Shaping a helical minibinder against citrus vacuolar proton pump subunit H

A binder for this site on subunit H of the Citrus vacuolar proton pump had to cover a helical surface where methionine, leucine and aromatic side chains lay among lysines and other polar groups. The chemical problem was to shield the oily parts from water without crowding them or stranding a charge. All structures and outcomes described here were computed by a model, and none was measured at the bench.

Target sequence: MHKDPLFWRDNITNFEENDFQILRVLLTILDTSSDPRALAVACFDLSQFIQYHPAGRVIVTDLKAKERVMKLMNHENTEVTKSALLCIQRLFLGAKYTSFLQA

Starting binder sequence: SEEEEEEEKRKLRRILRRVLNLLQEQFNAGIEAIRERYGGKDSEEARREVRELIEEFEPAANEIKEFFREMIRERQ

In silico complex, binder last:
């Protein structure tokens, strides 16, 4: 997981390459992986993209991420559901109010 | 099959309940943060901040409910 805000700000435009290929790989991981660590990382990276890209919520919604992320809330692994919930909150709440998610 | 569709609908309802419960916890944390900021005192500033919090969270909760209701409706 990349927790550094400067990393995400410095690299956000690379996610636009090849019709958002990196994002599409993350969504494929959500669809197909049985590894909880891969699922949690994919959800977290997706949530970071949503936070740092000016149109992130629109782009991720257009890629049909909401259903995939929502379904992961039924996962048994808590790191998966924690990351999925963060992603859900960033999809549905304004950036101003997502700060309540911090432990 | 009909059994698979009913199972998926049950999963969607369970997910909706869990997401709304966690969103409620976040709202409650926001209320508590406002209460701490104003020392637990009832003031016009505190009331305004509570109203603003409701105005942000209520539409989000409604959108989430409608998203799940539509997914469930599509499986009937």
């Amino acid at each position: 997981m990349h927790k550094d805000p400067l990393f995400w700000r410095d690299n956000i435009t690379n996610f636009e390459e090849n019709d958002f290929q990196i994002l599409r790989v993350l969504l494929t991981i959500l669809d197909t992986s049985s590894d909880p660590r891969a699922l949690a990382v994919a959800c977290f990276d997706l949530s970071q993209f949503i936070q740092y890209h000016p149109a992130g919520r629109v782009i991720v919604t257009d890629l049909k991420a909401k259903e995939r992320v929502m379904k992961l809330m039924n996962h048994e692994n808590t790191e998966v559901t924690k990351s999925a919930l963060l992603c859900i909150q960033r999809l549905f709440l304004g950036a101003k109010y997502t700060s309540f998610l911090q432990a | 099959s009909e059994e698979e569709e009913e199972e998926e609908k049950r999963k969607l309802r369970r997910i909706l309940r869990r997401v709304l419960n966690l969103l409620q916890e976040q709202f409650n944390a926001g209320i508590e943060a406002i209460r701490e900021r104003y020392g637990g005192k009832d003031s016009e500033e505190a009331r305004r901040e509570v109203r603003e919090l409701i105005e942000e969270f209520e539409p989000a909760a409604n959108e989430i409910k409608e998203f799940f209701r539509e997914m469930i409706r599509e499986r009937q």

The 76-residue binder began with two helices against the target. Its first helix ran past target residues M73, N74, L85, I88 and Q89, while its second met target residues K66, M70, F92, Y97 and F100, among others. Each variant carried one swap and was compared with the template, the best design up to that point.

The swap A29R, in the binder's first helix, came out behind in the prediction. A29 had made no steady contact with the target, and with arginine there the model could not place the binder confidently. No lost contact of the alanine explained this, and the starting design remained the template.

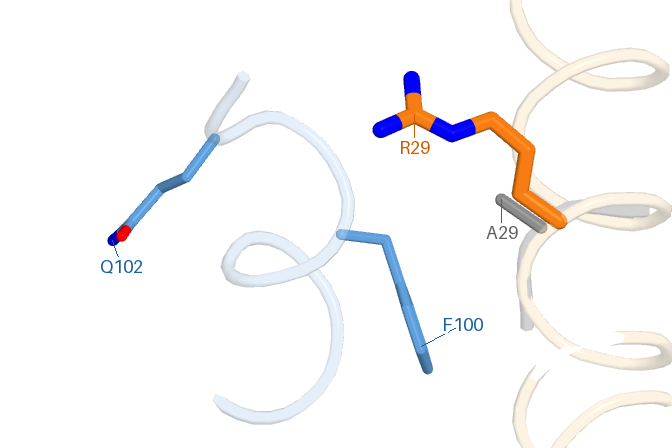
A29R laid onto the earlier design's pose near target F100 and Q102, with the old side chain gray, the new one orange and target residues blue. Here and below, any dashes link polar atoms that lie close in one sampled model; the description keeps to bonds found in a majority of the models.

E63K, in the second helix, gave a poorer predicted binder and was dropped. The glutamate had formed a salt bridge with the target's K66 and rested against its F92, whereas the lysine variant had no reliable pose. Reversing the charge probably turned an attraction to K66 into a repulsion.

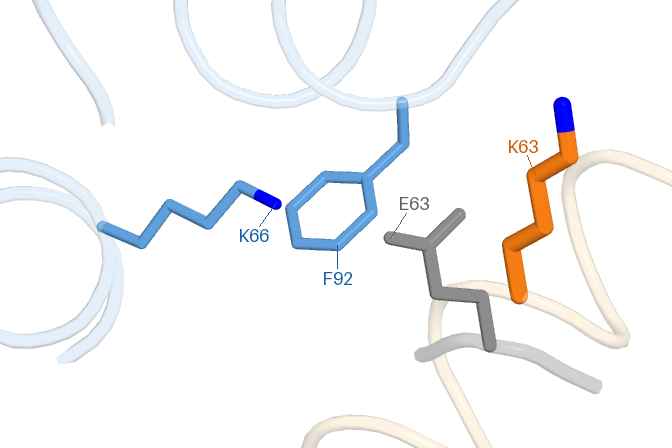
E63K with target K66 and F92.

With L53A, also in the second helix, the modelled interaction got stronger. Leucine had touched the target's Y97 and F100, and alanine kept only F100. Elsewhere, binder E56 lost a hydrogen bond to the backbone of target G94, but binder L23 gained contact with target L85 and Q89, and binder F27 with target Y97. The smaller side chain may have let the first helix settle closer. This variant became the template.

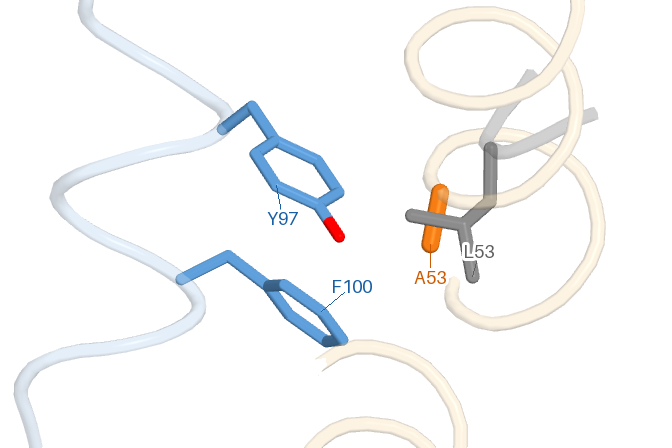
L53A with target Y97 and F100.

On the new template, A29R left the prediction essentially unchanged. Neither alanine nor arginine engaged the target steadily, so the earlier setback did not seem to be a fixed property of this swap. It was not kept.

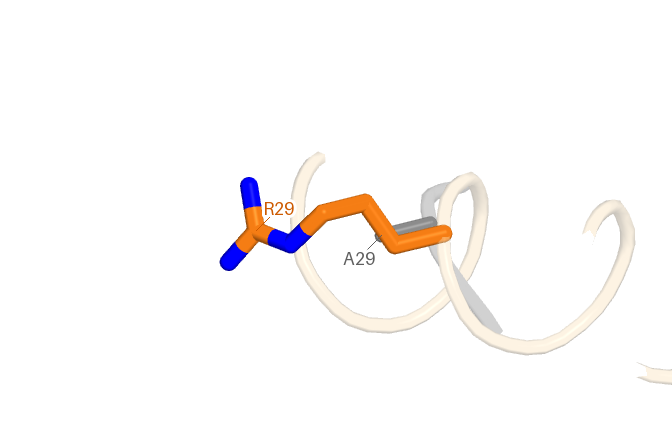
A29R, with no target residue close enough to draw.

G30P, in the first helix, was predicted to bind more weakly and was set aside. Glycine had only grazed the target's F100, while proline lay against both F100 and L101. Proline lacks the amide hydrogen needed for a helical hydrogen bond, so distortion of the helix may have cost more than the added contact returned.

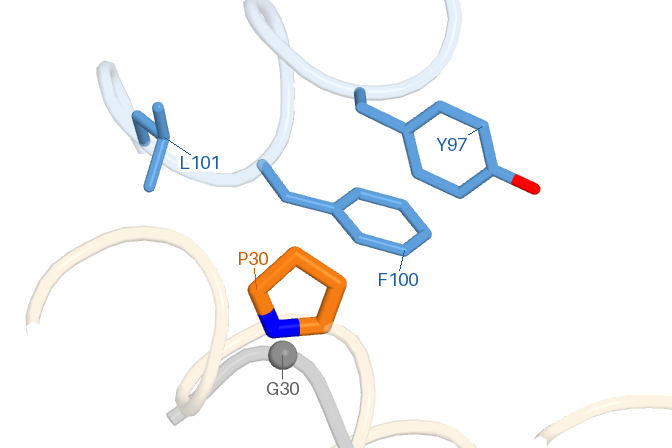
G30P with target Y97, F100 and L101, the old binder laid onto the new pose.

F27E fell far behind the template in the prediction. The phenylalanine, in the first helix, had leaned on the target's Y97, and with glutamate the model found no convincing placement. A carboxylate is costly to remove from water, which probably made it a poor substitute for a ring at this aromatic patch.

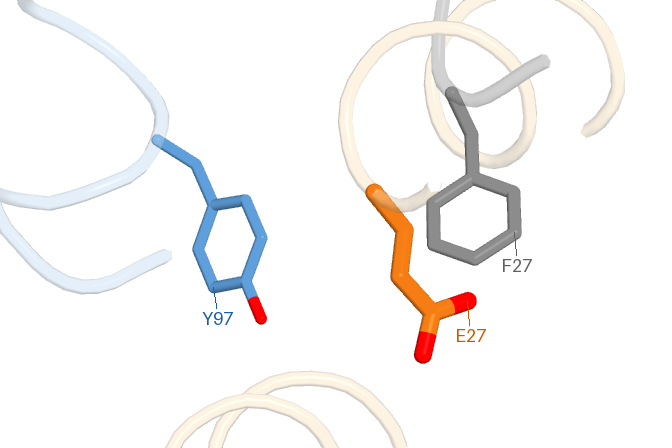
F27E with target Y97.

L22A made no real difference to predicted binding, and leucine stayed. Both side chains reached from the first helix to the target's L85, suggesting that this contact did not need the full length of leucine.

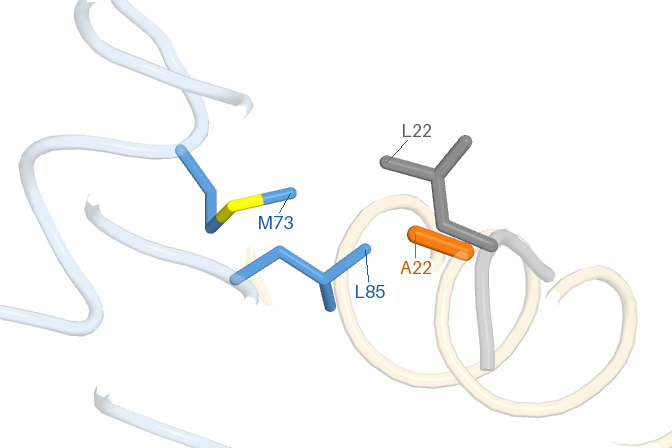
L22A with target M73 and L85.

The modelled interaction got weaker with F27M, so phenylalanine was retained. Methionine still touched the target's Y97, but the salt bridge between binder E63 and target K66 disappeared. Taken with the glutamate result, this suggested that oiliness alone was not enough, and that a flat, rigid ring held the binder in place better than a flexible chain.

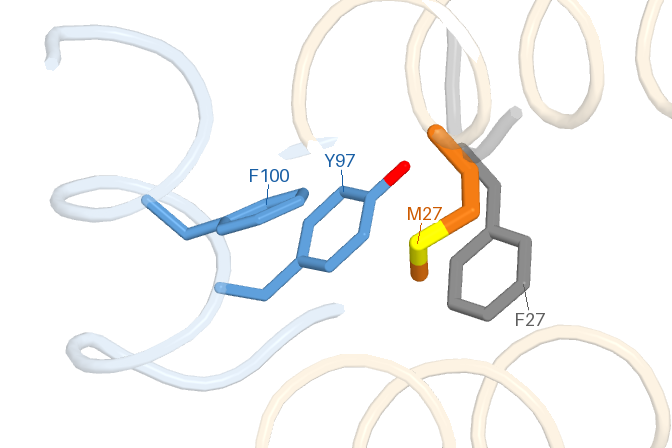
F27M with target Y97 and F100.

A53I produced a poorer predicted binder and was discarded. Isoleucine kept alanine's contact with the target's F100 and also reached its Y97, as the original leucine had. Both larger side chains thus fared worse than alanine despite touching more of the target. Bulk here probably propped the partners apart.

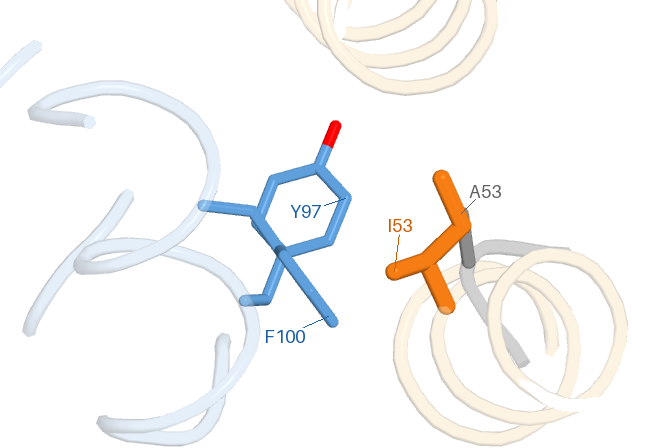
A53I with target Y97 and F100.

E2R came out about level in the prediction and was not adopted. This position, at the start of the first helix, had no steady target contact with either residue, consistent with a charge reversal that lay outside the interface.

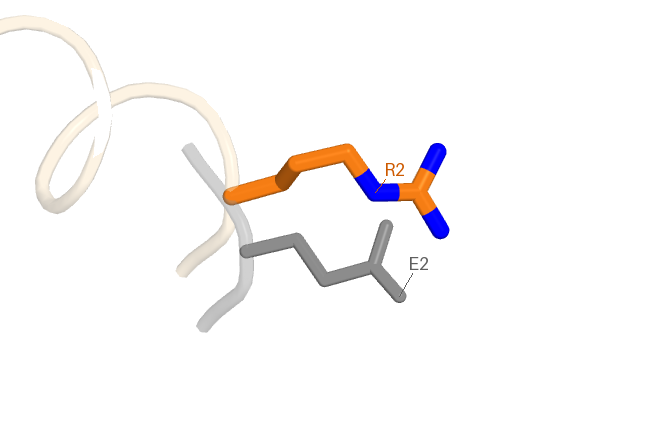
E2R, with no target residue close enough to draw.

The I54R variant was predicted to bind much more tightly. Yet neither isoleucine nor arginine at this second-helix position made steady contact with the target, so the contacts did not explain the gain. Arginine is better suited to water and favors helices more than isoleucine does, and an effect on the binder's own fold was one possibility. R54 joined A53 in the template.

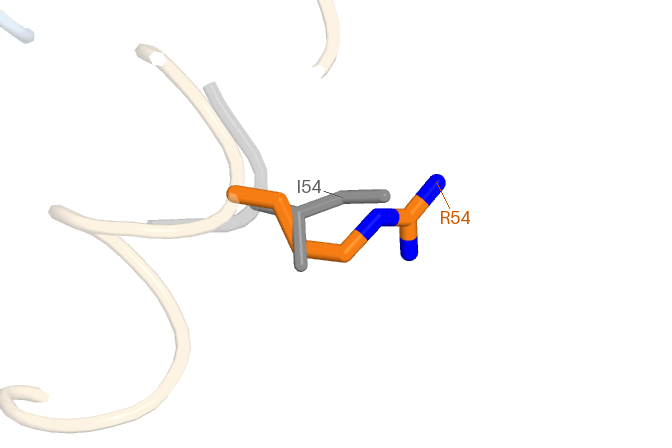
I54R, with no target residue close enough to draw.

In this background, A29R again left the modelled interaction about as strong as before. The arginine found no lasting partner on the target, and binder L23 lost its contact with target Q89. Alanine was kept, since arginine had helped on none of the templates.

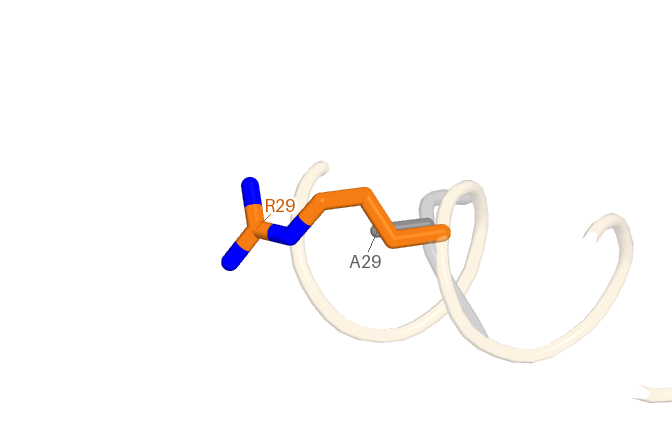
A29R, with no target residue close enough to draw.

Q26N, in the first helix, came out behind in the prediction and was not carried forward. Asparagine made a hydrogen bond to the target's Q89 just as glutamine had, so no missing bond accounted for the result. Being one methylene shorter, it may have made that bond with poorer geometry, and it is also less suited to a helix.

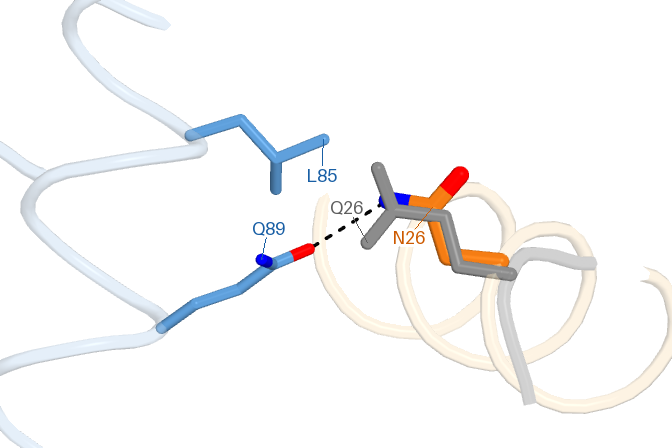
Q26N with target L85 and Q89.

F68L yielded a better predicted binder. Leucine sat against the target's M70 from the second helix, as phenylalanine had, and the visible changes lay elsewhere. Binder I15 gained contact with target M70 and M73, binder R18 reached target T81, and binder R75 was no longer close to the like charge of target K71. Removing the ring may have allowed a snugger fit around the methionines. The template now carried A53, R54 and L68.

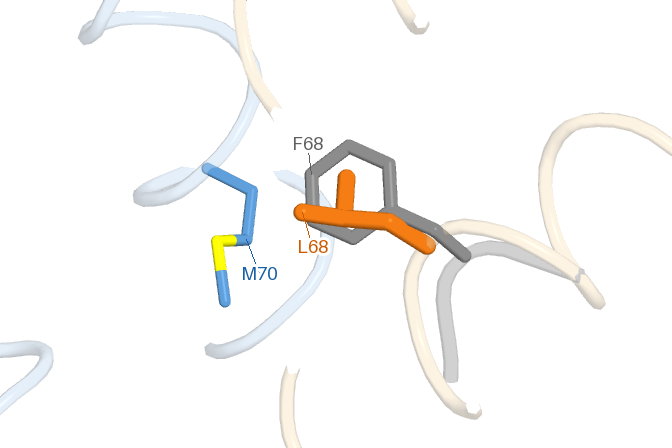
F68L with target M70.

I15L made the modelled interaction much weaker and was rejected. From the first helix, isoleucine had fitted against the target's M70, K71, M73 and N74, and leucine kept all but K71. The neighbors shifted too: binder V19 traded target I88 for M70, binder R18 lost target T81, and binder I64 lost target M70. Because the two residues are isomers, the likely cause was shape, with isoleucine's branch near the backbone suiting this spot better.

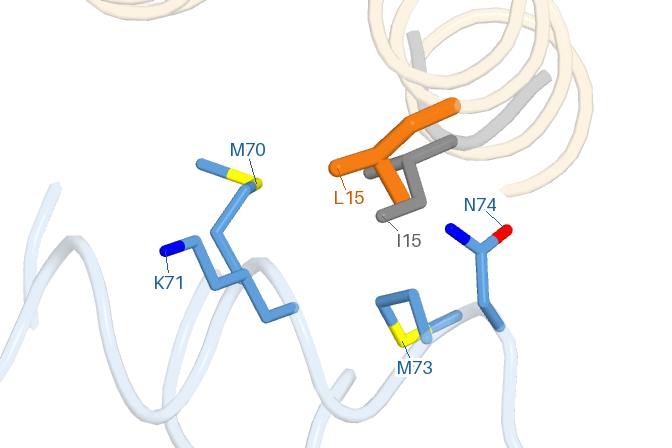
I15L with target M70, K71, M73 and N74.

A33M neither helped nor hurt in the prediction, and the template stood. Alanine, in the first helix, had made no steady target contact, and methionine only brushed the target's L101, apparently burying too little surface to matter.

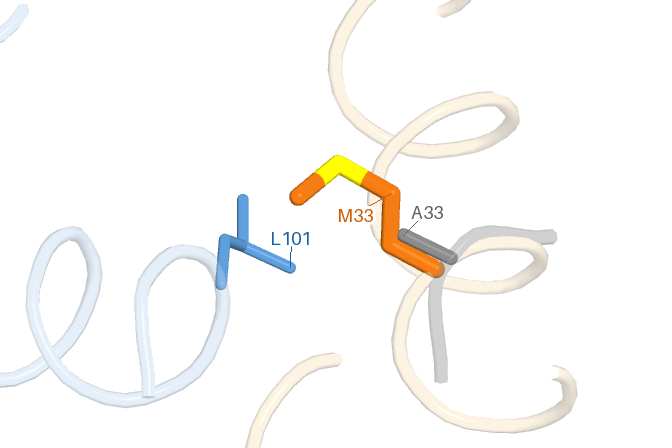
A33M with target L101.

L22Y was predicted to bind more weakly and was left out. Tyrosine kept the contact with the target's L85 and added one with its M73, but binder R18 lost its contact with target T81. Since alanine had been tolerated here, the position seemed to have little need for bulk and limited room for a large ring.

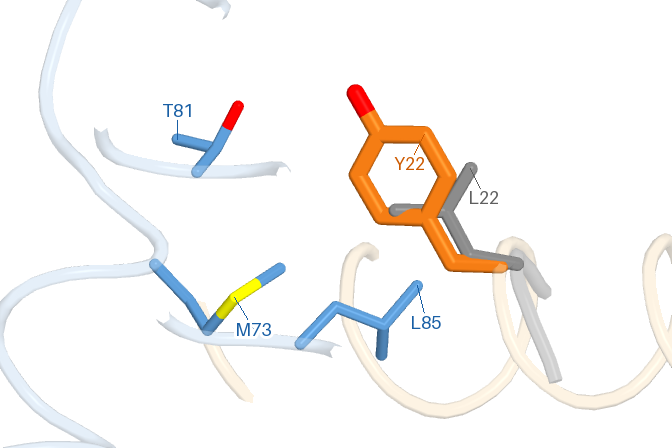
L22Y with target M73, T81 and L85.

The best design overall combined L53A, I54R and F68L. It came out far ahead of the start in the prediction, and its interface was modelled with confidence.

Final binder sequence: SEEEEEEEKRKLRRILRRVLNLLQEQFNAGIEAIRERYGGKDSEEARREVREAREEFEPAANEIKEFLREMIRERQ

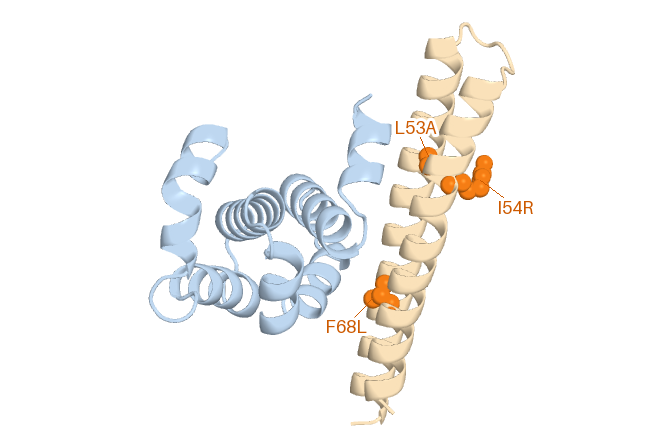
The final complex, with the target pale blue, the binder pale orange and side chains that differ from the start as orange spheres.

The predictions favored a close, mostly nonpolar fit to this target. Around target M70 and M73, they preferred isoleucine to leucine at binder position 15 and leucine to phenylalanine at 68, with binder V19, I64 and F67 completing that patch. At target Y97 and F100, they favored an aromatic ring at binder position 27 and a small side chain at 53. Binder L22 and L23 covered target L85, although alanine served about equally at 22.

Among polar residues, the predictions preferred glutamine at binder position 26, bonded to target Q89, and glutamate over lysine at 63, even though its salt bridge to target K66 was absent from the final model. Binder R18 and R37 made hydrogen bonds to the target's backbone but were never varied. Arginine at 54 was strongly favored without a steady contact of its own. The choices to avoid, on these predictions, were glutamate or methionine at binder position 27, lysine at 63, proline at 30, and excess bulk at 22 or 53, where touching more of the target had not meant a better fit.